Q: Which residue stands out at this site on mouse Fgd5 (FYVE, RhoGEF and PH domain-containing protein 5)?

The target is: RALVIAQELLSSEKAYVQMLQHLSLDFHGAVLRALENVEQEGREPLAQEELRQGLRELPAICDLHQGILESLEQRLGDCGEGQPQVADIFLAREQEFEHHAAHILQFDRYLGLLAESCLLSPRLATTVREFEQSSQGGGQSMKHRMLRVVQRLFQYQVLLTDYLNNLCPDSAEYDNTQSALTLISKVTDRANES

The starting nanobody is: QLQLVETGGGLVKPGGSLRLSCVVSGFTFSKYWMAWVRQAPGKELEWVSSISLGGSHTYYEDSVKGRFTISTDNAKNTLYLQMSSLKPEDTAVYYCAREWIHYRNKYEYFDHWGQGTQVTVSS

The two are predicted to dock like this:
């Protein structure tokens, strides 16, 4: 039971990394290039510099989660008949995770800055519209797509809670999973304060 | 079997209010993000609002923020959308949907949908 939930954590992390790669390689790069053209044609507003700085975090966020995915693949590939041990993957990256998760939670702010920048730059607005039109499936505004970046932190809460409920309470993995849930809950509680 | 059933749509004058309901069965409601998505005639689907884990966090599309309120009643397994200050532009079929990052679909964020309820805002 715990192993089944750990396998879901792995497979959903793989899907999340693929989404981050699409945003980091395709959208983020195109937006930054469009912003450079605006800068060369005139003075860059302070709002556009803040947006550039926020978007610069996407590649680092993607790298963090690739590391988590790689560790999950190794642990669950090596987990023969024993109880899985995955909670320490999050704990080993506590400060790094808290730093990048804080930036993930600001994506609504960055989307506001992007919307303002699109009013000032037809090229940027075209870039965003083209990226939105390239999506498959329905109901996906840019804001909703970027919200998926945030959703992962809450999905961890669900998966780790289910995982915890299937561990022996006397085990070290149980204690580590409680600590990992505390870490994630601390981060998501900051979202309530914004 | 997993089901989502929307109710509460209808005809309303501009400036009016409606409350949509979505009754859910077949899964533990409080474990998922839930959303309202709408489709105006001849338009693509548009995300309206999302609510996380049993109602702890809410998110809105900019055009509805301040006018619409998403909420849940976990005891009744029911998702709500309170709509106020309605505009003709809000005319659409409104769908209740469950959100989940699925390992087999890299960009699909809704794994289950209701059949929709019609909202018409007209003078």

A: Target Arg148, on a helix, which forms a salt bridge with binder Glu99 and lies against binder Tyr109, both in the CDR3 loop. Numbering runs sequentially along each chain, without an antibody scheme. Every structure and outcome here comes from prediction, not measurement.

Q: Call the best design so far the template. Do the CDR3 swaps His102Tyr and Phe110His make it less sticky?

A: Yes, it is predicted to be less sticky. In the template, His102 grazes target Ala15 and Phe110 rests on target His144. The variant has no reliable pose, so neither swap can be singled out.

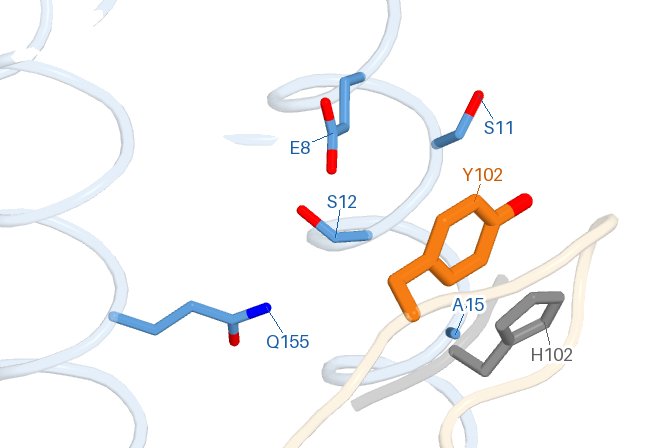
His102Tyr, with the old side chain gray, the new one orange, and target Glu8, Ser11, Ser12, Ala15 and Gln155 blue. Dashes in these pictures mark polar contacts in a single prediction; only those that persist from model to model count as bonds in the text.

Q: Is Ile101Leu with Tyr109Gln, also in CDR3, an improvement?

A: No, probably a step backward in predicted binding. Leucine keeps target Gln155 but trades Tyr16 for Gln151. Tyrosine's packing against target Met19, Gln140 and Arg148 gives way to glutamine's hydrogen bonds with Gln140, His144 and Arg148. The pose also shifts, and binder Lys31 loses its salt bridge to target Asp162, leaving the cause uncertain.

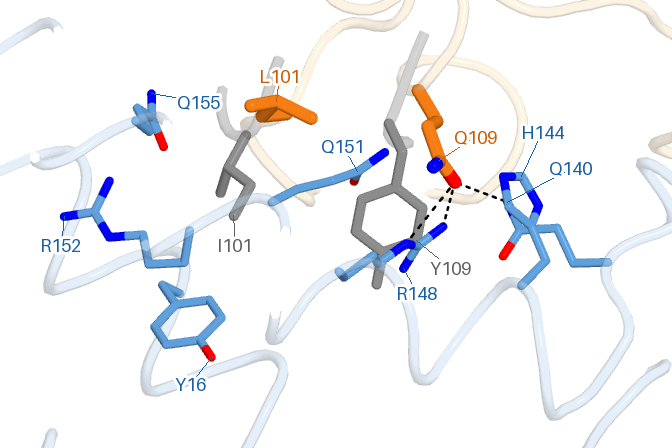
Tyr109Gln and Ile101Leu near target Tyr16, Gln140, His144, Arg148, Gln151 and Gln155.

Q: Does the CDR3 variant with Trp100His and His102Tyr bind less well?

A: Yes, less well, by prediction. Trp100 hydrogen-bonds to target Glu8 and covers Gln155, Val158 and Leu159, while His102 makes little contact. No dependable pose emerges to show what replaces them.

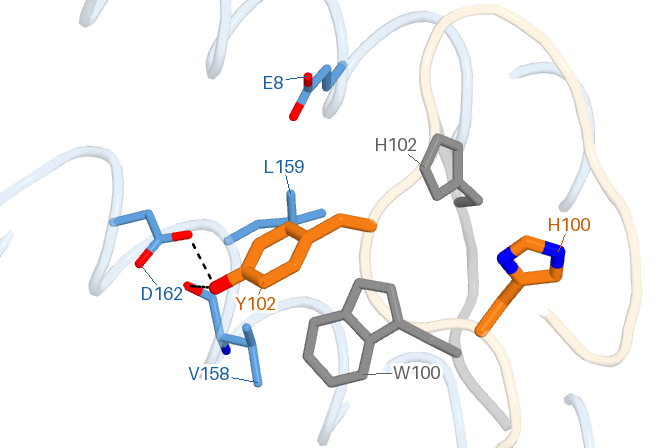
His102Tyr and Trp100His, with the old binder laid onto the new pose, near target Glu8, Val158, Leu159 and Asp162.

Q: What happens to binding with Ile101Val and Lys106Glu in that loop?

A: It is predicted to rise, and both swaps enter the template. Valine touches target Ala15 in place of Tyr16 and Gln155. Where lysine only brushes target Gln18, glutamate settles against Gln18 and Met19 and hydrogen-bonds to the Met19 backbone. That closer fit may help, though the swaps' effects cannot be separated.

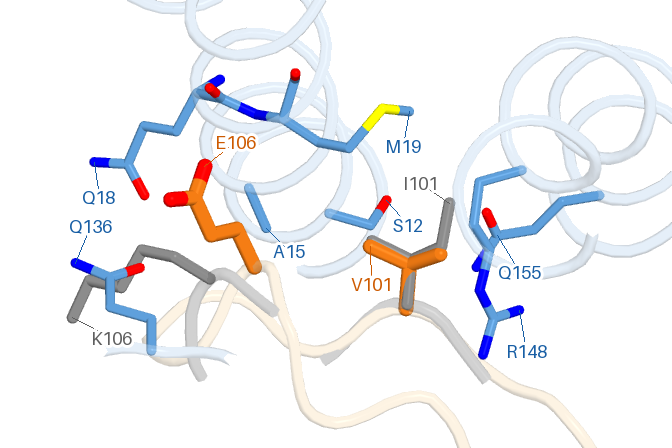
Ile101Val and Lys106Glu near target Ala15, Gln18, Met19 and Gln155.

Q: Say whether His102Leu with Asn105Asp, in CDR3, raises binding.

A: It doesn't; predicted binding is flat, and the template stays. Leucine sits more fully against target Ser12 and Ala15, and aspartate skims target Ser135 where asparagine has no steady partner. The pose shifts and binder His57 loses its hydrogen bond to target Asn192, so gains and losses may cancel.

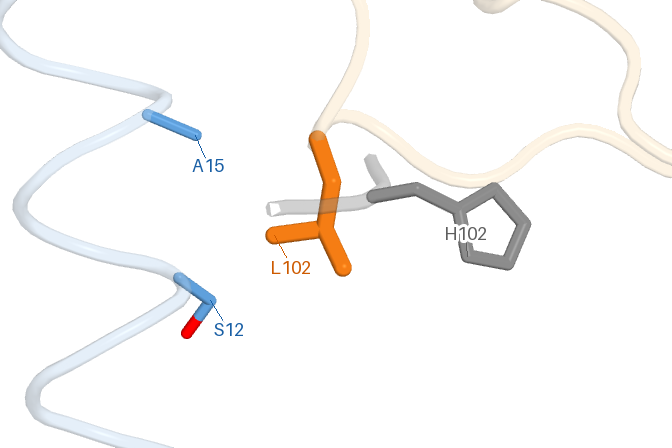
His102Leu beside target Ser12 and Ala15.

Q: With Trp100Asn alone, does the binder become less sticky?

A: Yes, less sticky, as modelled. Asparagine makes a backbone hydrogen bond to target Gln155, but tryptophan's bond to Glu8 and its cover over hydrophobic Val158 and Leu159 disappear. Binder Val101 and His102 take up some of that surface, apparently without compensating in this variant.

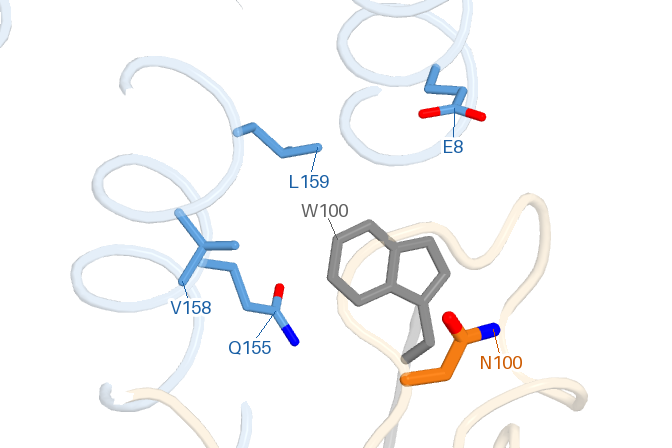
Trp100Asn beside target Glu8, Gln155, Val158 and Leu159.

Q: Is Tyr109Lys an improvement on the template?

A: No, it is a large predicted step backward. This CDR3 tyrosine nestles among target Gln140, His144, Arg145 and Arg148, with a backbone hydrogen bond to Arg148. Lysine yields no trustworthy pose. Plausibly, a flexible positive side chain is a poor substitute for a flat ring beside two arginines.

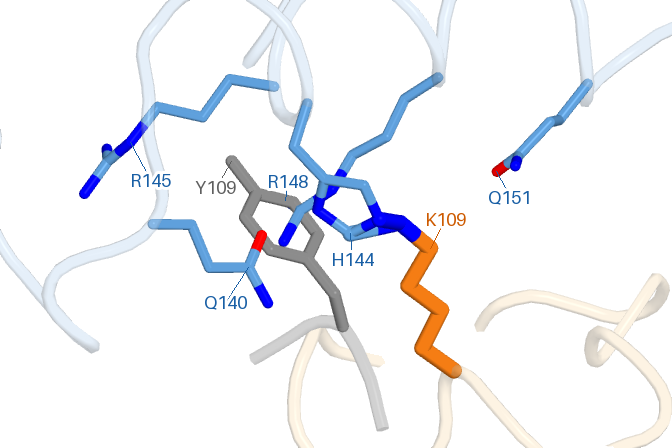
Tyr109Lys among target Gln140, His144, Arg145 and Arg148.

Q: Does the variant with Ser56Thr in CDR2 and Asn105Val in CDR3 bind less well?

A: No, it is expected to bind about as well, and the template is unchanged. Threonine gives up serine's faint touch on target Asn192, while valine finds packing that asparagine lacks, on target Ala15 and Gln18. The pose moves, exchanging other contacts without evident benefit.

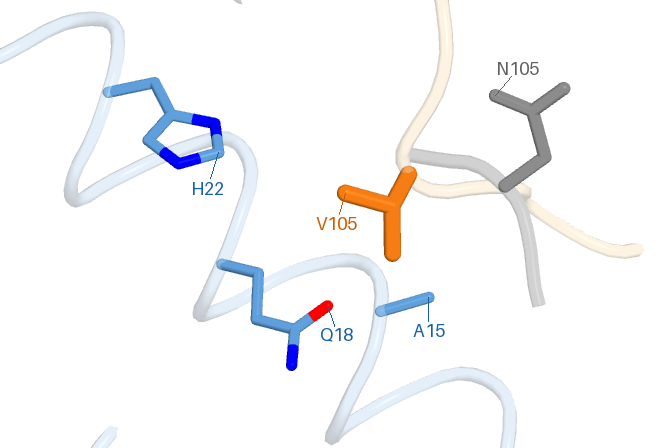
Asn105Val near target Ala15, Gln18 and His22.

Q: What happens to binding with Trp100Ser and Asn105Thr?

A: It goes up greatly in the prediction, and both swaps join the template. Serine replaces tryptophan's contacts with a backbone hydrogen bond to target Gln155, and threonine lightly meets target Ala15 and Arg148. Binder Val101 gains packing on target Gln155, and binder Tyr103 on target Ser12. A small residue might let CDR3 settle, but asparagine at 100 makes the same backbone bond and fares worse. The contacts don't explain the difference, and neither swap earns sole credit.

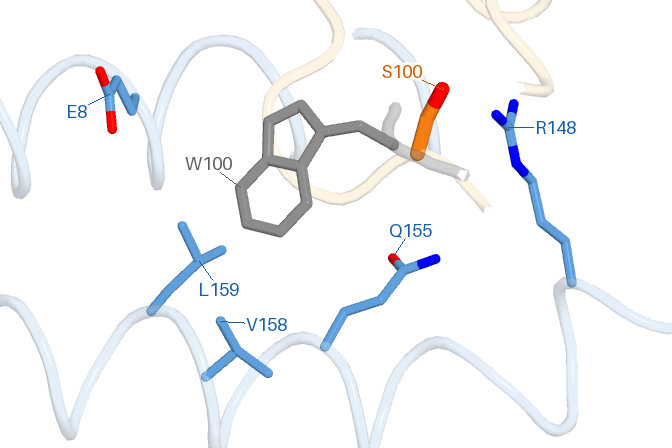
Trp100Ser near target Glu8, Arg148, Gln155, Val158 and Leu159.

Q: Say whether Tyr107Ile, in CDR3, raises binding.

A: It doesn't; it sharply lowers predicted binding. Tyrosine leans on Gln136 in a target loop, and isoleucine leaves the pose unresolved. A broad ring with a hydroxyl may suit that polar loop better than a branched hydrocarbon.

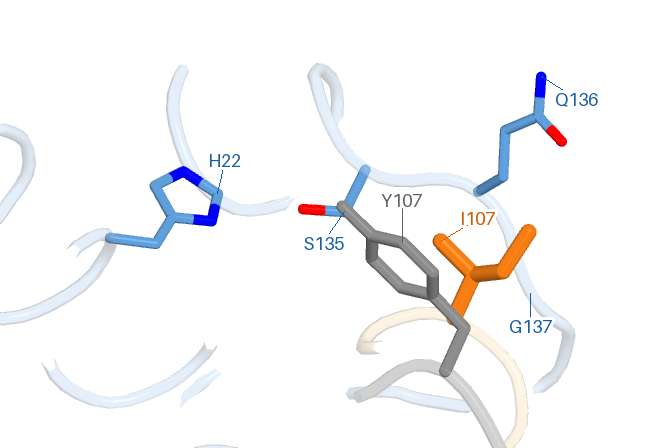
Tyr107Ile near target His22, Ser135, Gln136 and Gly137.

Q: Does Leu53Ser, in CDR2, make the binder less sticky?

A: No, it is predicted to be stickier, and this variant becomes the template. Leucine has no lasting target contact at this stage, and serine just grazes target Phe154. Elsewhere, binder Glu99 gains a hydrogen bond to target Gln151, and binder Glu106 a salt bridge to target Arg145, so the benefit may be indirect.

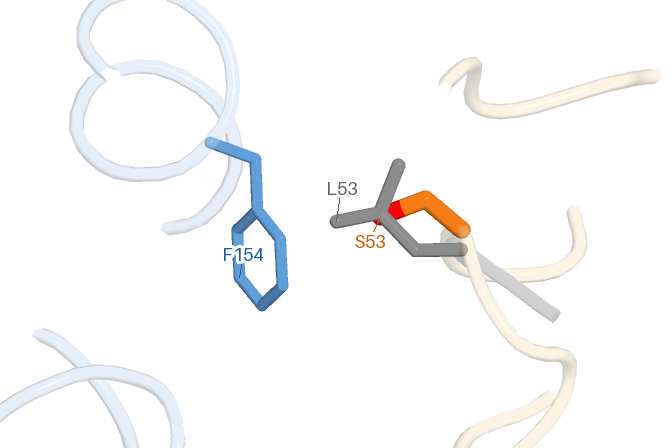
Leu53Ser beside target Phe154.

Q: Is Glu106Leu, back in CDR3, an improvement?

A: No, modelled binding takes a large step backward. Leucine still lies against target Gln18 and Met19, but loses glutamate's salt bridge to Arg145, hydrogen bond to His22 and backbone bond to Arg148. This suggests that the basic patch rewards a carboxylate more than packing alone.

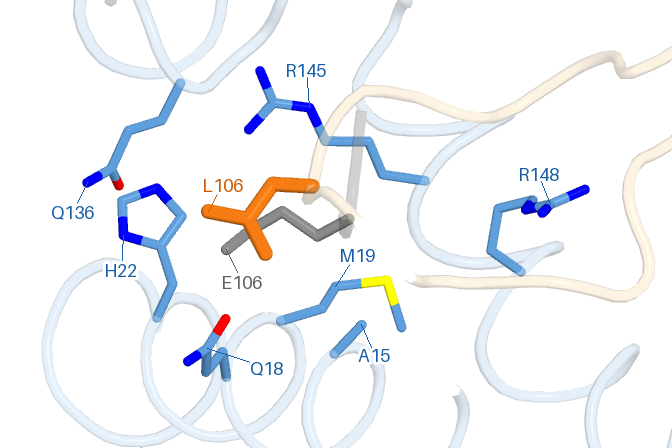
Glu106Leu among target Gln18, Met19, His22, Arg145 and Arg148.

Q: Does the CDR1 variant Lys31Phe bind less well?

A: Yes, less well, as computed. Lysine skims target Val158 and Thr161, while phenylalanine only skims Val158, so the ring finds little hydrophobic packing. Binder Ser56, His57 and Glu99 also lose hydrogen bonds, which may contribute.

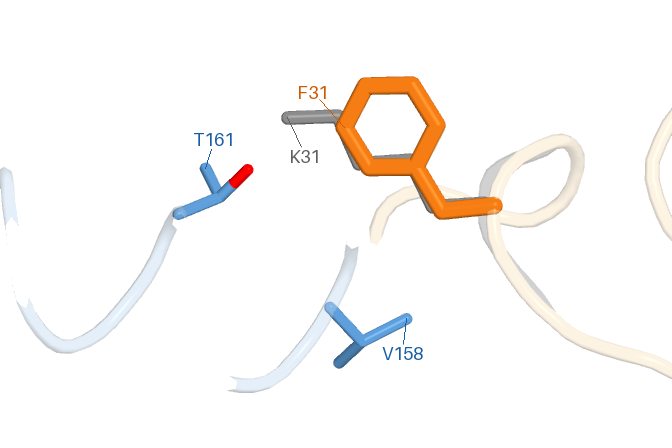
Lys31Phe beside target Val158 and Thr161.

Q: What happens to binding with Thr105Asp in CDR3?

A: It is predicted to stay put, and threonine remains. Both residues only brush target Ala15 and Arg148, and the added negative charge forms no salt bridge with that arginine.

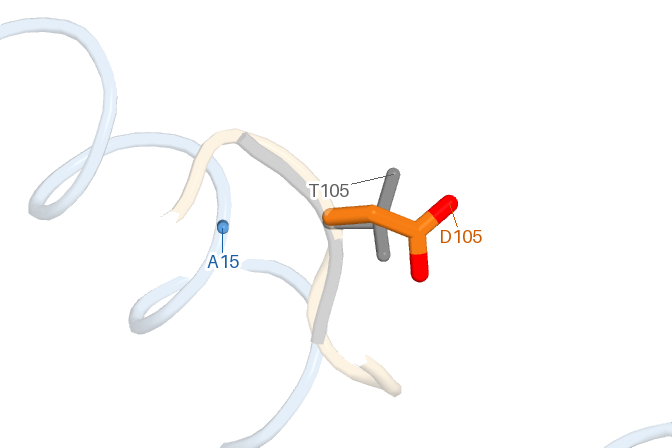
Thr105Asp beside target Ala15.

Q: Which design is best overall?

A: The one carrying Leu53Ser, Trp100Ser, Ile101Val, Asn105Thr and Lys106Glu. It is predicted to bind far better than the start, with a confidently modelled interface.

Its sequence is: QLQLVETGGGLVKPGGSLRLSCVVSGFTFSKYWMAWVRQAPGKELEWVSSISSGGSHTYYEDSVKGRFTISTDNAKNTLYLQMSSLKPEDTAVYYCARESVHYRTEYEYFDHWGQGTQVTVSS

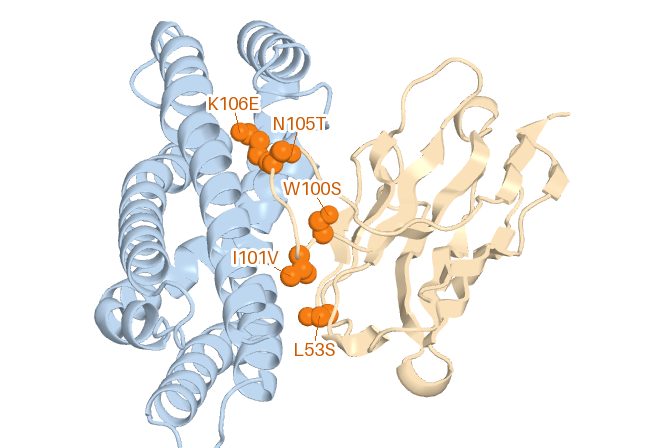
The whole final complex, with the target pale blue, the binder pale orange and side chains that differ from the start as orange spheres.

Q: What does this target want from a binder?

A: The predictions favor a CDR3 fitted around target His144, Arg145 and Arg148: glutamate at binder position 106 for charge pairing, tyrosine at 109 against the arginines, and tyrosine at 107 on the neighboring loop. They also favor small residues at binder positions 100 and 101, serine and valine near target Gln155, though each is judged only alongside another swap. Serine is preferred to leucine at binder position 53, while 105 tolerates variety.

Binder Trp33, Trp47, Glu99 and Tyr103 supply further packing and hydrogen bonds, but no variant tests them. The predictions argue against leucine at 106, isoleucine at 107 and lysine at 109 above all, and also against asparagine at 100 and phenylalanine at 31.